User: How does a small protein grip a surface that mixes aromatic rings and flexible methionines with polar groups that water already satisfies? The target is a Pezizales protein similar to retinol dehydrogenase 12, and the binder is a 67-residue minibinder.

Target: MAPAPEFELSTIPDQSGRVIIVTGGNTGLGKESIAALCKAGGKVYMASRTESKALAAIDDIKKTLPNADLHYLHLDLMSFSSVSAFAKSFLEKESRLDLLMNNAGVMAMPYSRTQEGYEIQFGTNHMGHYLLTKLLLPAIPAGGRIVNLSSFGHNAATSGINISAADHAKQVDQLAAQLESSSTWGRYGIAKLANILHAKELARRYPQITSVSCHPGVIISDLYNAFVGQSRIMGLGVSAVKCFTTPLEKGAFNQLFCATMPVENGGYYVPVGRLAEKAWWHEKPSKYAKDDKLAERLWEWSAEEVKKHGF

Starting binder: MTVDEAIEAVKKKMEENSAANAQWFAENPEYYEGGDFEEPPEYNKQAEFENKYVTLLGMLLIYKELQ

In silico complex, binder last:
């Protein structure tokens, strides 16, 4: 197996002529991704909720990149009407979308609901991005790309996504019960698992578009004492654990790799640019992240749900 | 300590974190509604918690599958 290429920001191919959307780009890894894509010549839309934060982030980026082709459009992933309005506004300005980076996410939120009644982490991280992607797909040409941000925390979805019932109404009840009974991190895991499954199903349904998921990495600085004491029982524990930590300054590298470099359609990538199913044992996706039938079922379930709301 | 006991211990830490998060969001509703200021210190604490305990849960579950 060939080693993954060394990725640096200078490795990013010229992005001139590409139209790009990054969700949640006013802070963190999204902002870093936008800056890198703008530096490479891309036309980038920062899609985020709070205009003042977005404009401040744009000002910051333009201090070092004064010629950045960078635009703000309001997007609240907790609201289907906001997602629809965003897609309409974008398509009035642009005839094509070359890269959709579904980067936004909420983490560790207490239980509440989006405007459409979905649990807030699942509703924001999955349902909002599902609808956004659906509405933008007609503008994505062959060779276009979709990158879904997930997390190693998708492993906290220890029972997958409960939509196994025979009819949709029972599936709705089944998933609602799962989310209501899950812990905060369990709900996060379910949403992040959905991000992986969505990219997998996109690849199956739209093979002319490259769709992948990835996580930005993990830092394992303190292991639970009992876990460290059992490391010899686990075999390669300590040595293998160090292999997948990500330096802080390289936090956006994996999503930028997935956005700009050759990748396997439908793949889930670990930092940097490594397909998770071929990675070390501790980096592998959960069994649910590899479940093609679950990916198909989630897609169909999501399609029915957005249809209920007029989409 | 068995792998199952370690998994349960991590789940207890996750429950404690969830309770603390709920209290923090109750005291800081602007973040619940999308926030109006720069990235809060509590976001960094949750990212660190994810890296330590949610990651550990994932590794324990993978290890259990390999037994």
């Amino acid at each position: 197996m060939a080693p993954a290429p060394e990725f640096e920001l200078s490795t990013i191919p010229d992005q001139s002529g590409r139209v790009i959307i990054v969700t949640g780009g006013n802070t963190g890894l999204g902002k870093e991704s936008i800056a890198a894509l703008c530096k490479a010549g891309g036309k980038v839309y920062m899609a985020s909720r709070t205009e003042s934060k977005a404009l401040a982030a744009i000002d910051d980026i333009k201090k070092t990149l004064p010629n950045a082709d960078l635009h703000y459009l309001h997007l609240d992933l907790m609201s289907f009407s906001s997602v629809s309005a965003f897609a309409k506004s974008f398509l009035e300005k642009e005839s094509r979308l070359d890269l959709l980076m579904n980067n936004a996410g909420v983490m560790a939120m207490p239980y509440s609901r989006t405007q459409e009644g979905y649990e807030i982490q699942f509703g924001t991280n999955h349902m909002g991005h599902y609808l956004l992607t659906k509405l933008l797909l007609p503008a994505i040409p062959a060779g276009g790309r979709i990158v879904n941000l997930s997390s190693f925390g998708h492993n906290a979805a220890t029972s997958g996504i409960n939509i196994s019932a025979a009819d949709h109404a029972k599936q709705v009840d089944q998933l609602a019960a799962q989310l209501e009974s899950s812990s905060t991190w369990g709900r996060y895991g379910i949403a992040k698992l959905a991000n992986i499954l969505h990219a997998k199903e996109l690849a199956r349904r739209y093979p002319q578009i490259t769709s992948v998921s990835c996580h930005p990495g993990v830092i394992i600085s303190d292991l639970y004492n009992a876990f460290v004491g059992q490391s010899r029982i686990m075999g390669l524990g300590v040595s293998a654990v160090k292999c997948f930590t990500t330096p802080l300054e390289k936090g956006a590298f994996n999503q930028l790799f997935c956005a700009t470099m050759p990748v396997e359609n439908g793949g889930y990538y670990v930092p940097v640019g490594r397909l998770a199913e071929k990675a070390w044992w501790h980096e592998k996706p959960s069994k649910y992240a590899k479940d093609d039938k679950l990916a198909e079922r989630l897609w169909e379930w999501s399609a029915e749900e957005v249809k209920k709301h007029g989409f | 300590m068995t792998v199952d006991e370690a998994i349960e211990a991590v789940k207890k830490k996750m429950e404690e974190n969830s309770a603390a998060n709920a209290q923090w969001f109750a005291e800081n509703p602007e973040y619940y509604e999308g926030g109006d200021f720069e990235e809060p210190p509590e976001y960094n604490k949750q990212a660190e918690f994810e890296n330590k305990y949610v990651t550990l849960l994932g590794m324990l579950l993978i290890y259990k599958e390999l037994q």

Reply: It has to match the surface's shape while compensating for any polar groups it buries. All structures and outcomes here come from computation rather than experiment. Each trial is compared with the baseline, the best design so far.

User: Could Phe37Gln+Glu38Ser boost the binder's affinity?

Reply: No, it likely reduces binding, according to the prediction. Neither original loop residue touches the target steadily. Gln37 meets target Val106 and Met109 and hydrogen-bonds to the Met107 backbone, while Ser38 bonds to target Lys53. Binder Leu56 loses target Phe227, however, which may outweigh these gains.

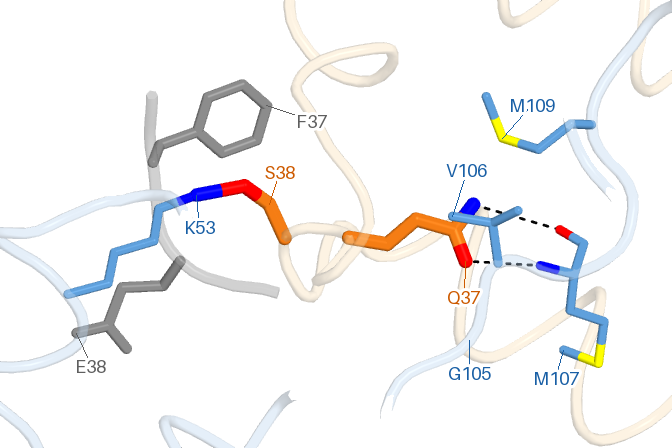
Phe37Gln+Glu38Ser, with the old binder laid onto the new pose, old side chains gray, new ones orange, and target Lys53, Val106, Met107 and Met109 blue. Only one of the repeated predictions is pictured each time, with dashes for its possible hydrogen bonds; the text follows the consensus of the predictions, so the two can differ.

User: What consequence does Gln46His have?

Reply: Predicted binding becomes much weaker. Gln46, in the second helix, lies against target Ala108 and Trp185, whereas the variant has no reliable placement. A rigid ring may fit there less well than a flexible amide.

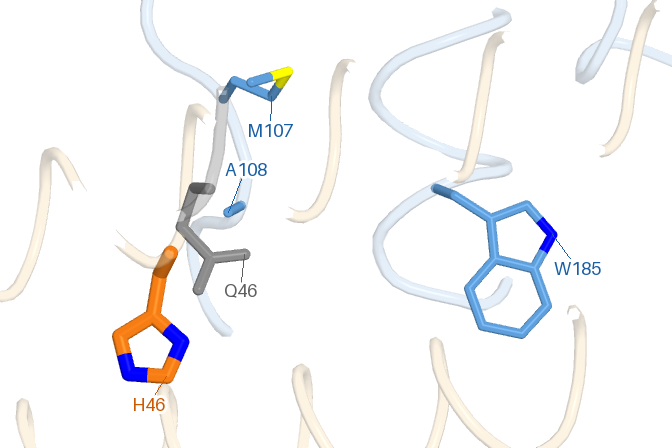
Gln46His beside target Met107, Ala108 and Trp185.

User: Tell me whether the Ala22Met variant gains or loses affinity.

Reply: It loses a great deal of predicted affinity. Ala22, in the first helix, only grazes target Pro110. With methionine the binding arrangement is uncertain, perhaps because a long side chain lacks room.

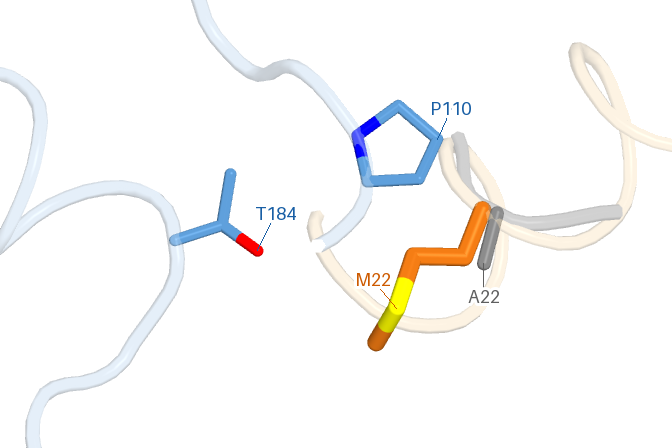
Ala22Met near target Pro110 and Thr184.

User: Does the Asp36Lys variant still hold onto the target as well as before?

Reply: No, it is expected to hold on far less well. Asp36, in the loop, sits at the edge of target Thr50 and Lys53. Reversing its charge plausibly repels that lysine, though no trustworthy pose emerges to show it.

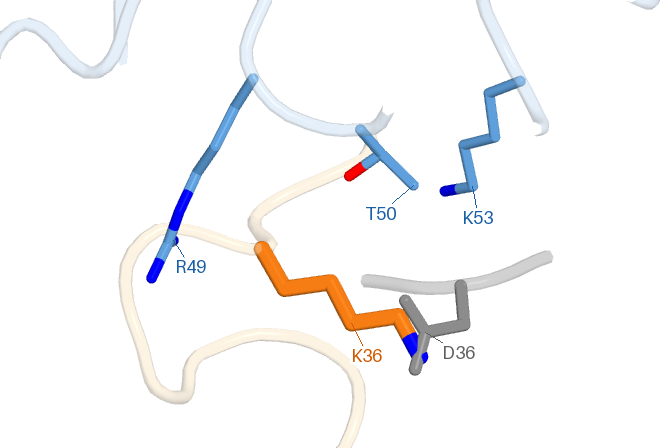
Asp36Lys laid onto the earlier pose, with target Arg49, Thr50 and Lys53.

User: Should Glu50Phe+Ile62Val go into the affinity-maturation round?

Reply: Yes; the pair seems to boost modelled binding and joins the baseline. In the second helix, Glu50 contacts target Met107 and Trp185 and hydrogen-bonds to Ser151 and Tyr188. Phe50 instead rests on target Gly153 and Trp185, possibly avoiding the cost of burying a charge. Further along, Val62 keeps target Trp281 but gives up His282. Neither change can be credited alone.

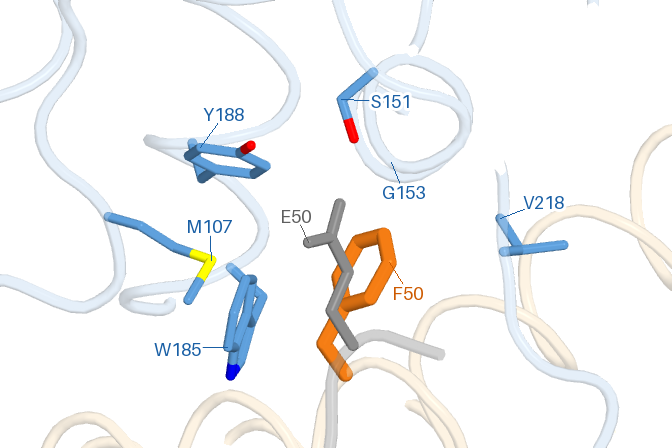
Glu50Phe among target Met107, Ser151, Gly153, Trp185 and Tyr188.

User: Could Tyr32Leu strengthen binding?

Reply: Yes, a large gain is predicted, and it is carried forward. In the loop, Tyr32 touches target Pro110 and Ser112, while leucine keeps only Pro110. Binder Leu56 and Met59 also lose target Leu223 and Phe244, respectively. A smaller nonpolar group may suit the proline, but the contacts do not explain the gain.

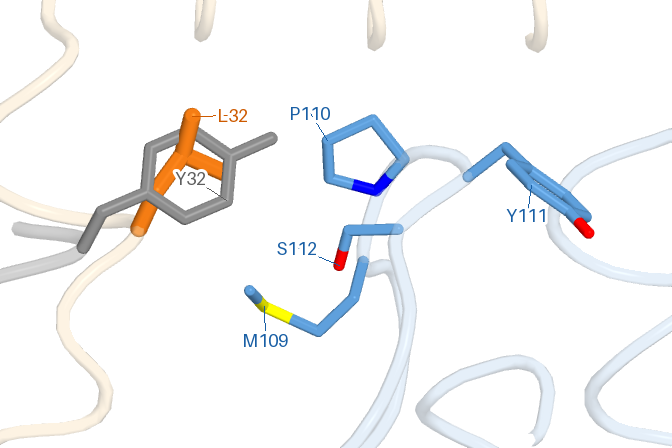
Tyr32Leu beside target Met109, Pro110 and Ser112.

User: What does Met1Ile+Leu56Trp+Leu60Ser do to binding?

Reply: Computed binding becomes much weaker. In the baseline, terminal Met1 touches target Phe227, second-helix Leu56 touches target Tyr224, and Leu60 has no steady partner. The variant cannot be placed reliably. Tryptophan may crowd the interface, but the three effects are inseparable.

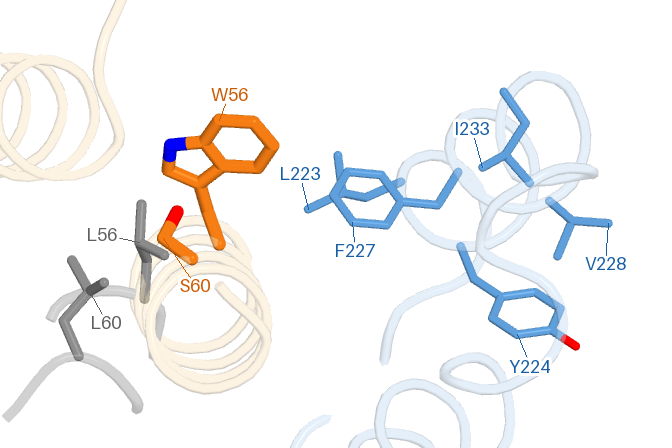
Leu56Trp+Leu60Ser near target Leu223, Tyr224 and Phe227.

User: Tell me whether Tyr63Val gains or loses affinity.

Reply: Neither; predicted affinity is about the same, so the baseline stays. Late in the second helix, valine keeps tyrosine's contacts with target Met234 and Trp281 but loses its hydrogen bond to the Met234 backbone. That bond apparently adds little here.

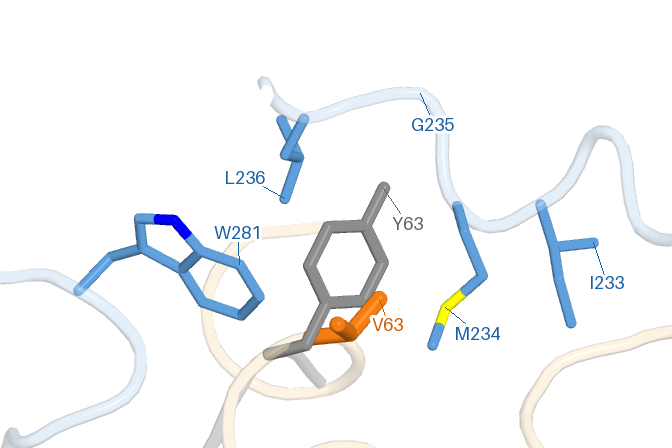
Tyr63Val beside target Met234 and Trp281.

User: Does Asp36Gln+Val54Ile hold on as well as the baseline?

Reply: No, its modelled hold is far weaker. Asp36 hydrogen-bonds to target Thr50 and touches Lys53, whereas Gln36 merely brushes target Arg49. In the second helix, Ile54 adds target Gly153 and Tyr188 to valine's Trp185 contact, and the binder shifts. Losing the negative charge is a plausible cause, consistent with Asp36Lys.

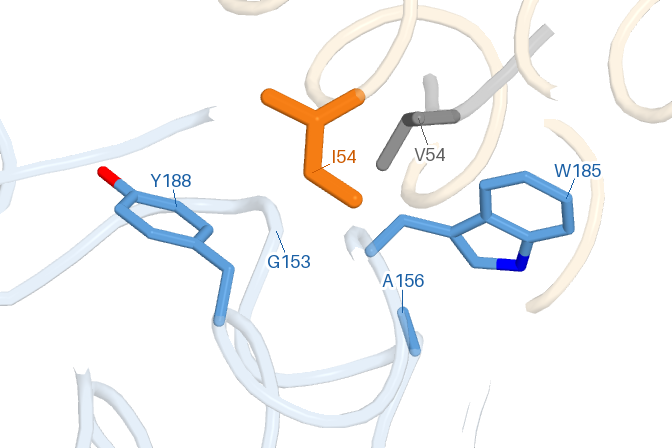
Val54Ile among target Gly153, Trp185 and Tyr188.

User: Should Lys11Phe+Val54Ala be taken forward?

Reply: No; it seems to undermine predicted binding severely. First-helix Lys11 lies against target Thr158, and Val54 against target Trp185, but the variant finds no convincing pose. Alanine may leave a gap beside the tryptophan, or phenylalanine may be poorly tolerated.

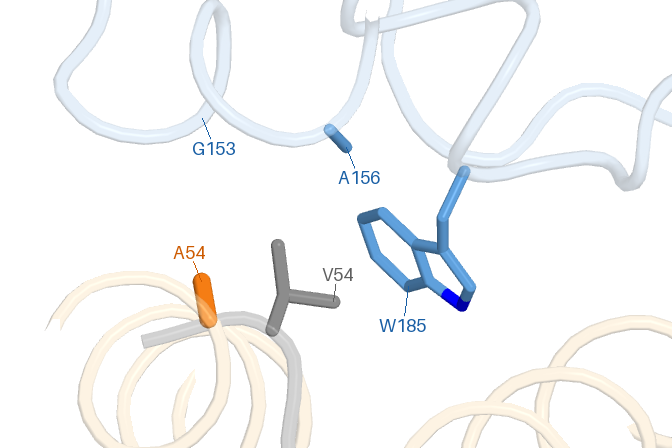
Val54Ala near target Gly153, Ala156 and Trp185.

User: Could Val54Ile+Thr55Asn+Gly58Ser boost affinity?

Reply: Yes, it is predicted to, and these second-helix changes enter the baseline. Ile54 reaches target Tyr188 as well as Trp185. Asn55 keeps target Val218 but releases Phe152, which Ser58 now contacts more fully than glycine does. The binder shifts, bringing its Ala6 onto target Ile233 and its Ala9 and Val10 onto target Phe227, while its Met1, Lys11 and Ser18 lose earlier contacts. The benefit may come from this overall repacking.

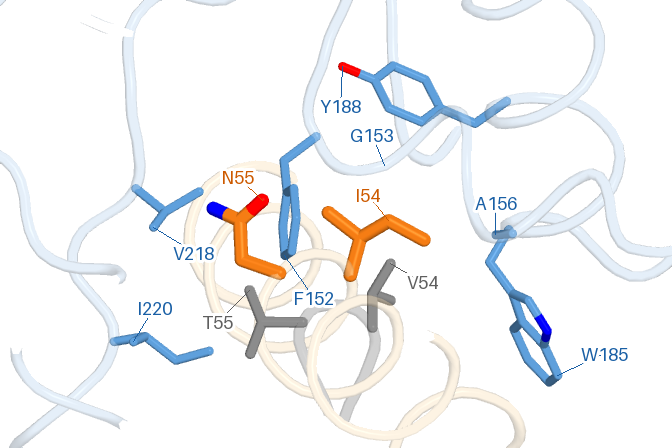
Val54Ile+Thr55Asn among target Phe152, Trp185, Tyr188 and Val218.

User: What consequence does Lys11Arg+Lys52Ile+Asn55Ser have?

Reply: Binding is computed to weaken sharply. Arg11 touches target Trp185, as lysine now does. In the second helix, position 52 goes from skimming target Leu223 to contacting Phe227, and Ser55 trades target Val218 for Phe152 and Phe244. The binder moves and its Ala6, Ala9 and Val10 lose their contacts, which may explain the decline.

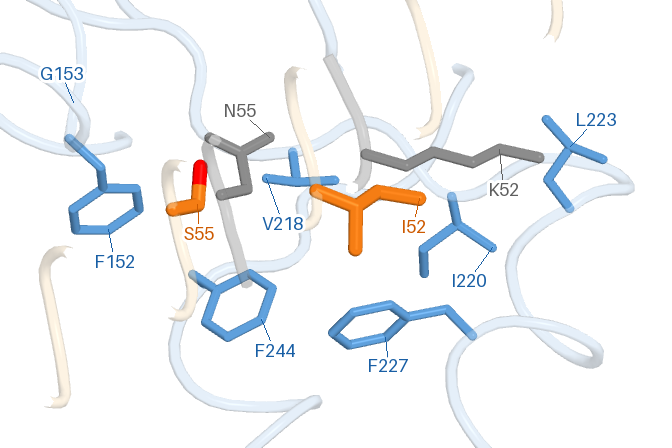
Lys52Ile+Asn55Ser near target Phe152, Val218, Phe227 and Phe244.

User: Tell me whether Asn55Gln+Val62Ala gains or loses affinity.

Reply: It loses heavily in predicted affinity. Gln55 keeps target Val218 and adds a hydrogen bond to the Ile219 backbone. But Val62 nestles against target Phe152, Asn155 and His282, while alanine scarcely reaches Trp281 and His282. Binder Met59 also loses target Tyr224 and Phe244. Lost packing probably outweighs the new bond.

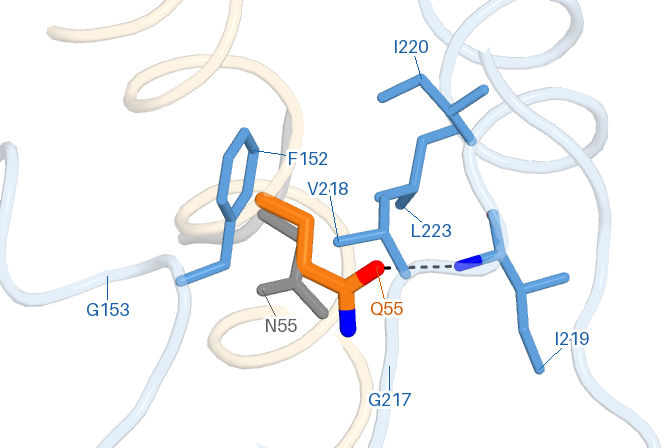
Asn55Gln beside target Phe152, Val218 and Ile219.

User: Does Asn21His+Leu32Tyr+Phe50Glu hold on as well as before?

Reply: No, it is expected to hold on much less well. First-helix His21 preserves asparagine's hydrogen bond to the target Ala108 backbone. Tyr32 touches target Pro110 and bonds to Ser112, where leucine makes only glancing contact. Phe50, though, spans target Met107, Ala108, Thr184, Trp185 and Tyr188, and glutamate retains only Trp185 as the pose shifts. Undoing two earlier changes plausibly matters, but neither is isolated.

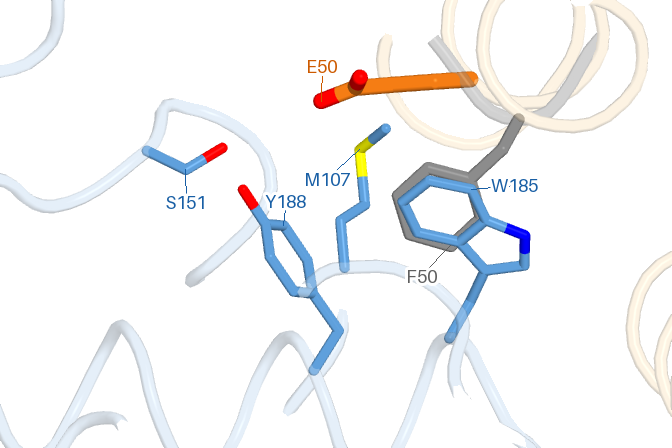
Phe50Glu, with the old binder laid onto the new pose, beside target Met107, Trp185 and Tyr188.

User: Should Leu61Tyr go into the affinity-maturation round?

Reply: It is optional; predicted binding seems unaffected, and the baseline keeps leucine. Either second-helix side chain rests on target Ala156 and Thr158, suggesting that the ring fits but adds little.

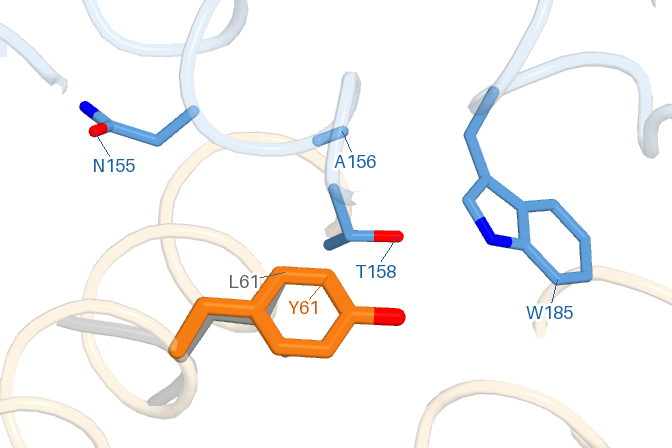
Leu61Tyr beside target Ala156 and Thr158.

User: Could Leu32Ser+Leu56Lys boost binding?

Reply: No, a large reduction is predicted. Ser32 loses leucine's light contact with the target. Leu56 sits among target Ile220, Leu223, Tyr224 and Phe227, whereas lysine meets Gln230 instead, and the binder shifts. That oily patch probably disfavors a charge, although serine may contribute.

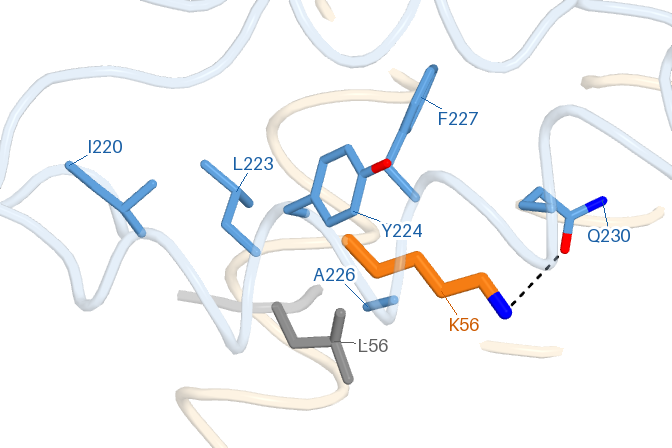
Leu56Lys near target Ile220, Leu223, Tyr224, Phe227 and Gln230.

User: Which design is best overall?

Reply: The one carrying Tyr32Leu+Glu50Phe+Val54Ile+Thr55Asn+Gly58Ser+Ile62Val, which is predicted to bind far better than the start and has a confidently modelled interface.

Final binder: MTVDEAIEAVKKKMEENSAANAQWFAENPEYLEGGDFEEPPEYNKQAEFFNKYINLLSMLLVYKELQ

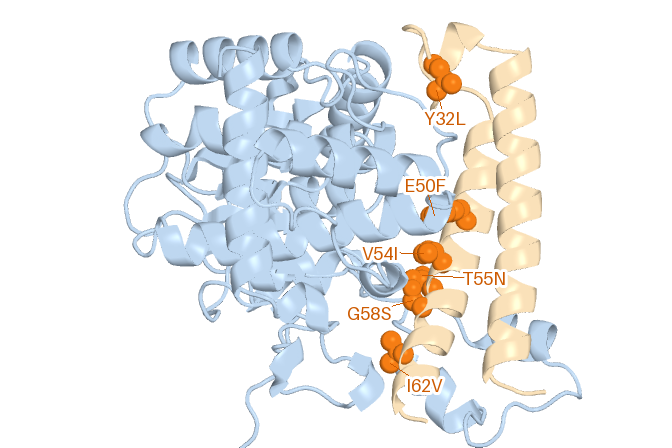
The final complex, with the target pale blue, the binder pale orange and side chains that differ from the start as orange spheres.

User: What does this target want from a binder?

Reply: The predictions favor a largely nonpolar face on the second helix. Binder Phe50 and Ile54 cover target Trp185 and Tyr188, binder Leu56 and Met59 engage the patch around target Tyr224, and binder Val62 meets target Phe152 and His282. Compact polar Asn55 and Ser58 fit between them, while small nonpolar first-helix residues lie against target Phe227 and Ile233. In the binder's loop, the predictions prefer leucine to tyrosine at 32, and aspartate at 36 near target Lys53. Binder positions 61 and 63 appear more tolerant.

They argue against methionine at binder position 22, lysine at 36 and histidine at 46. Less certainly, because those changes come in groups, they disfavor charges at 50 or 56, tryptophan at 56 and alanine at 54 or 62. Overall, they favor preserving close nonpolar packing over adding hydrogen bonds at its expense.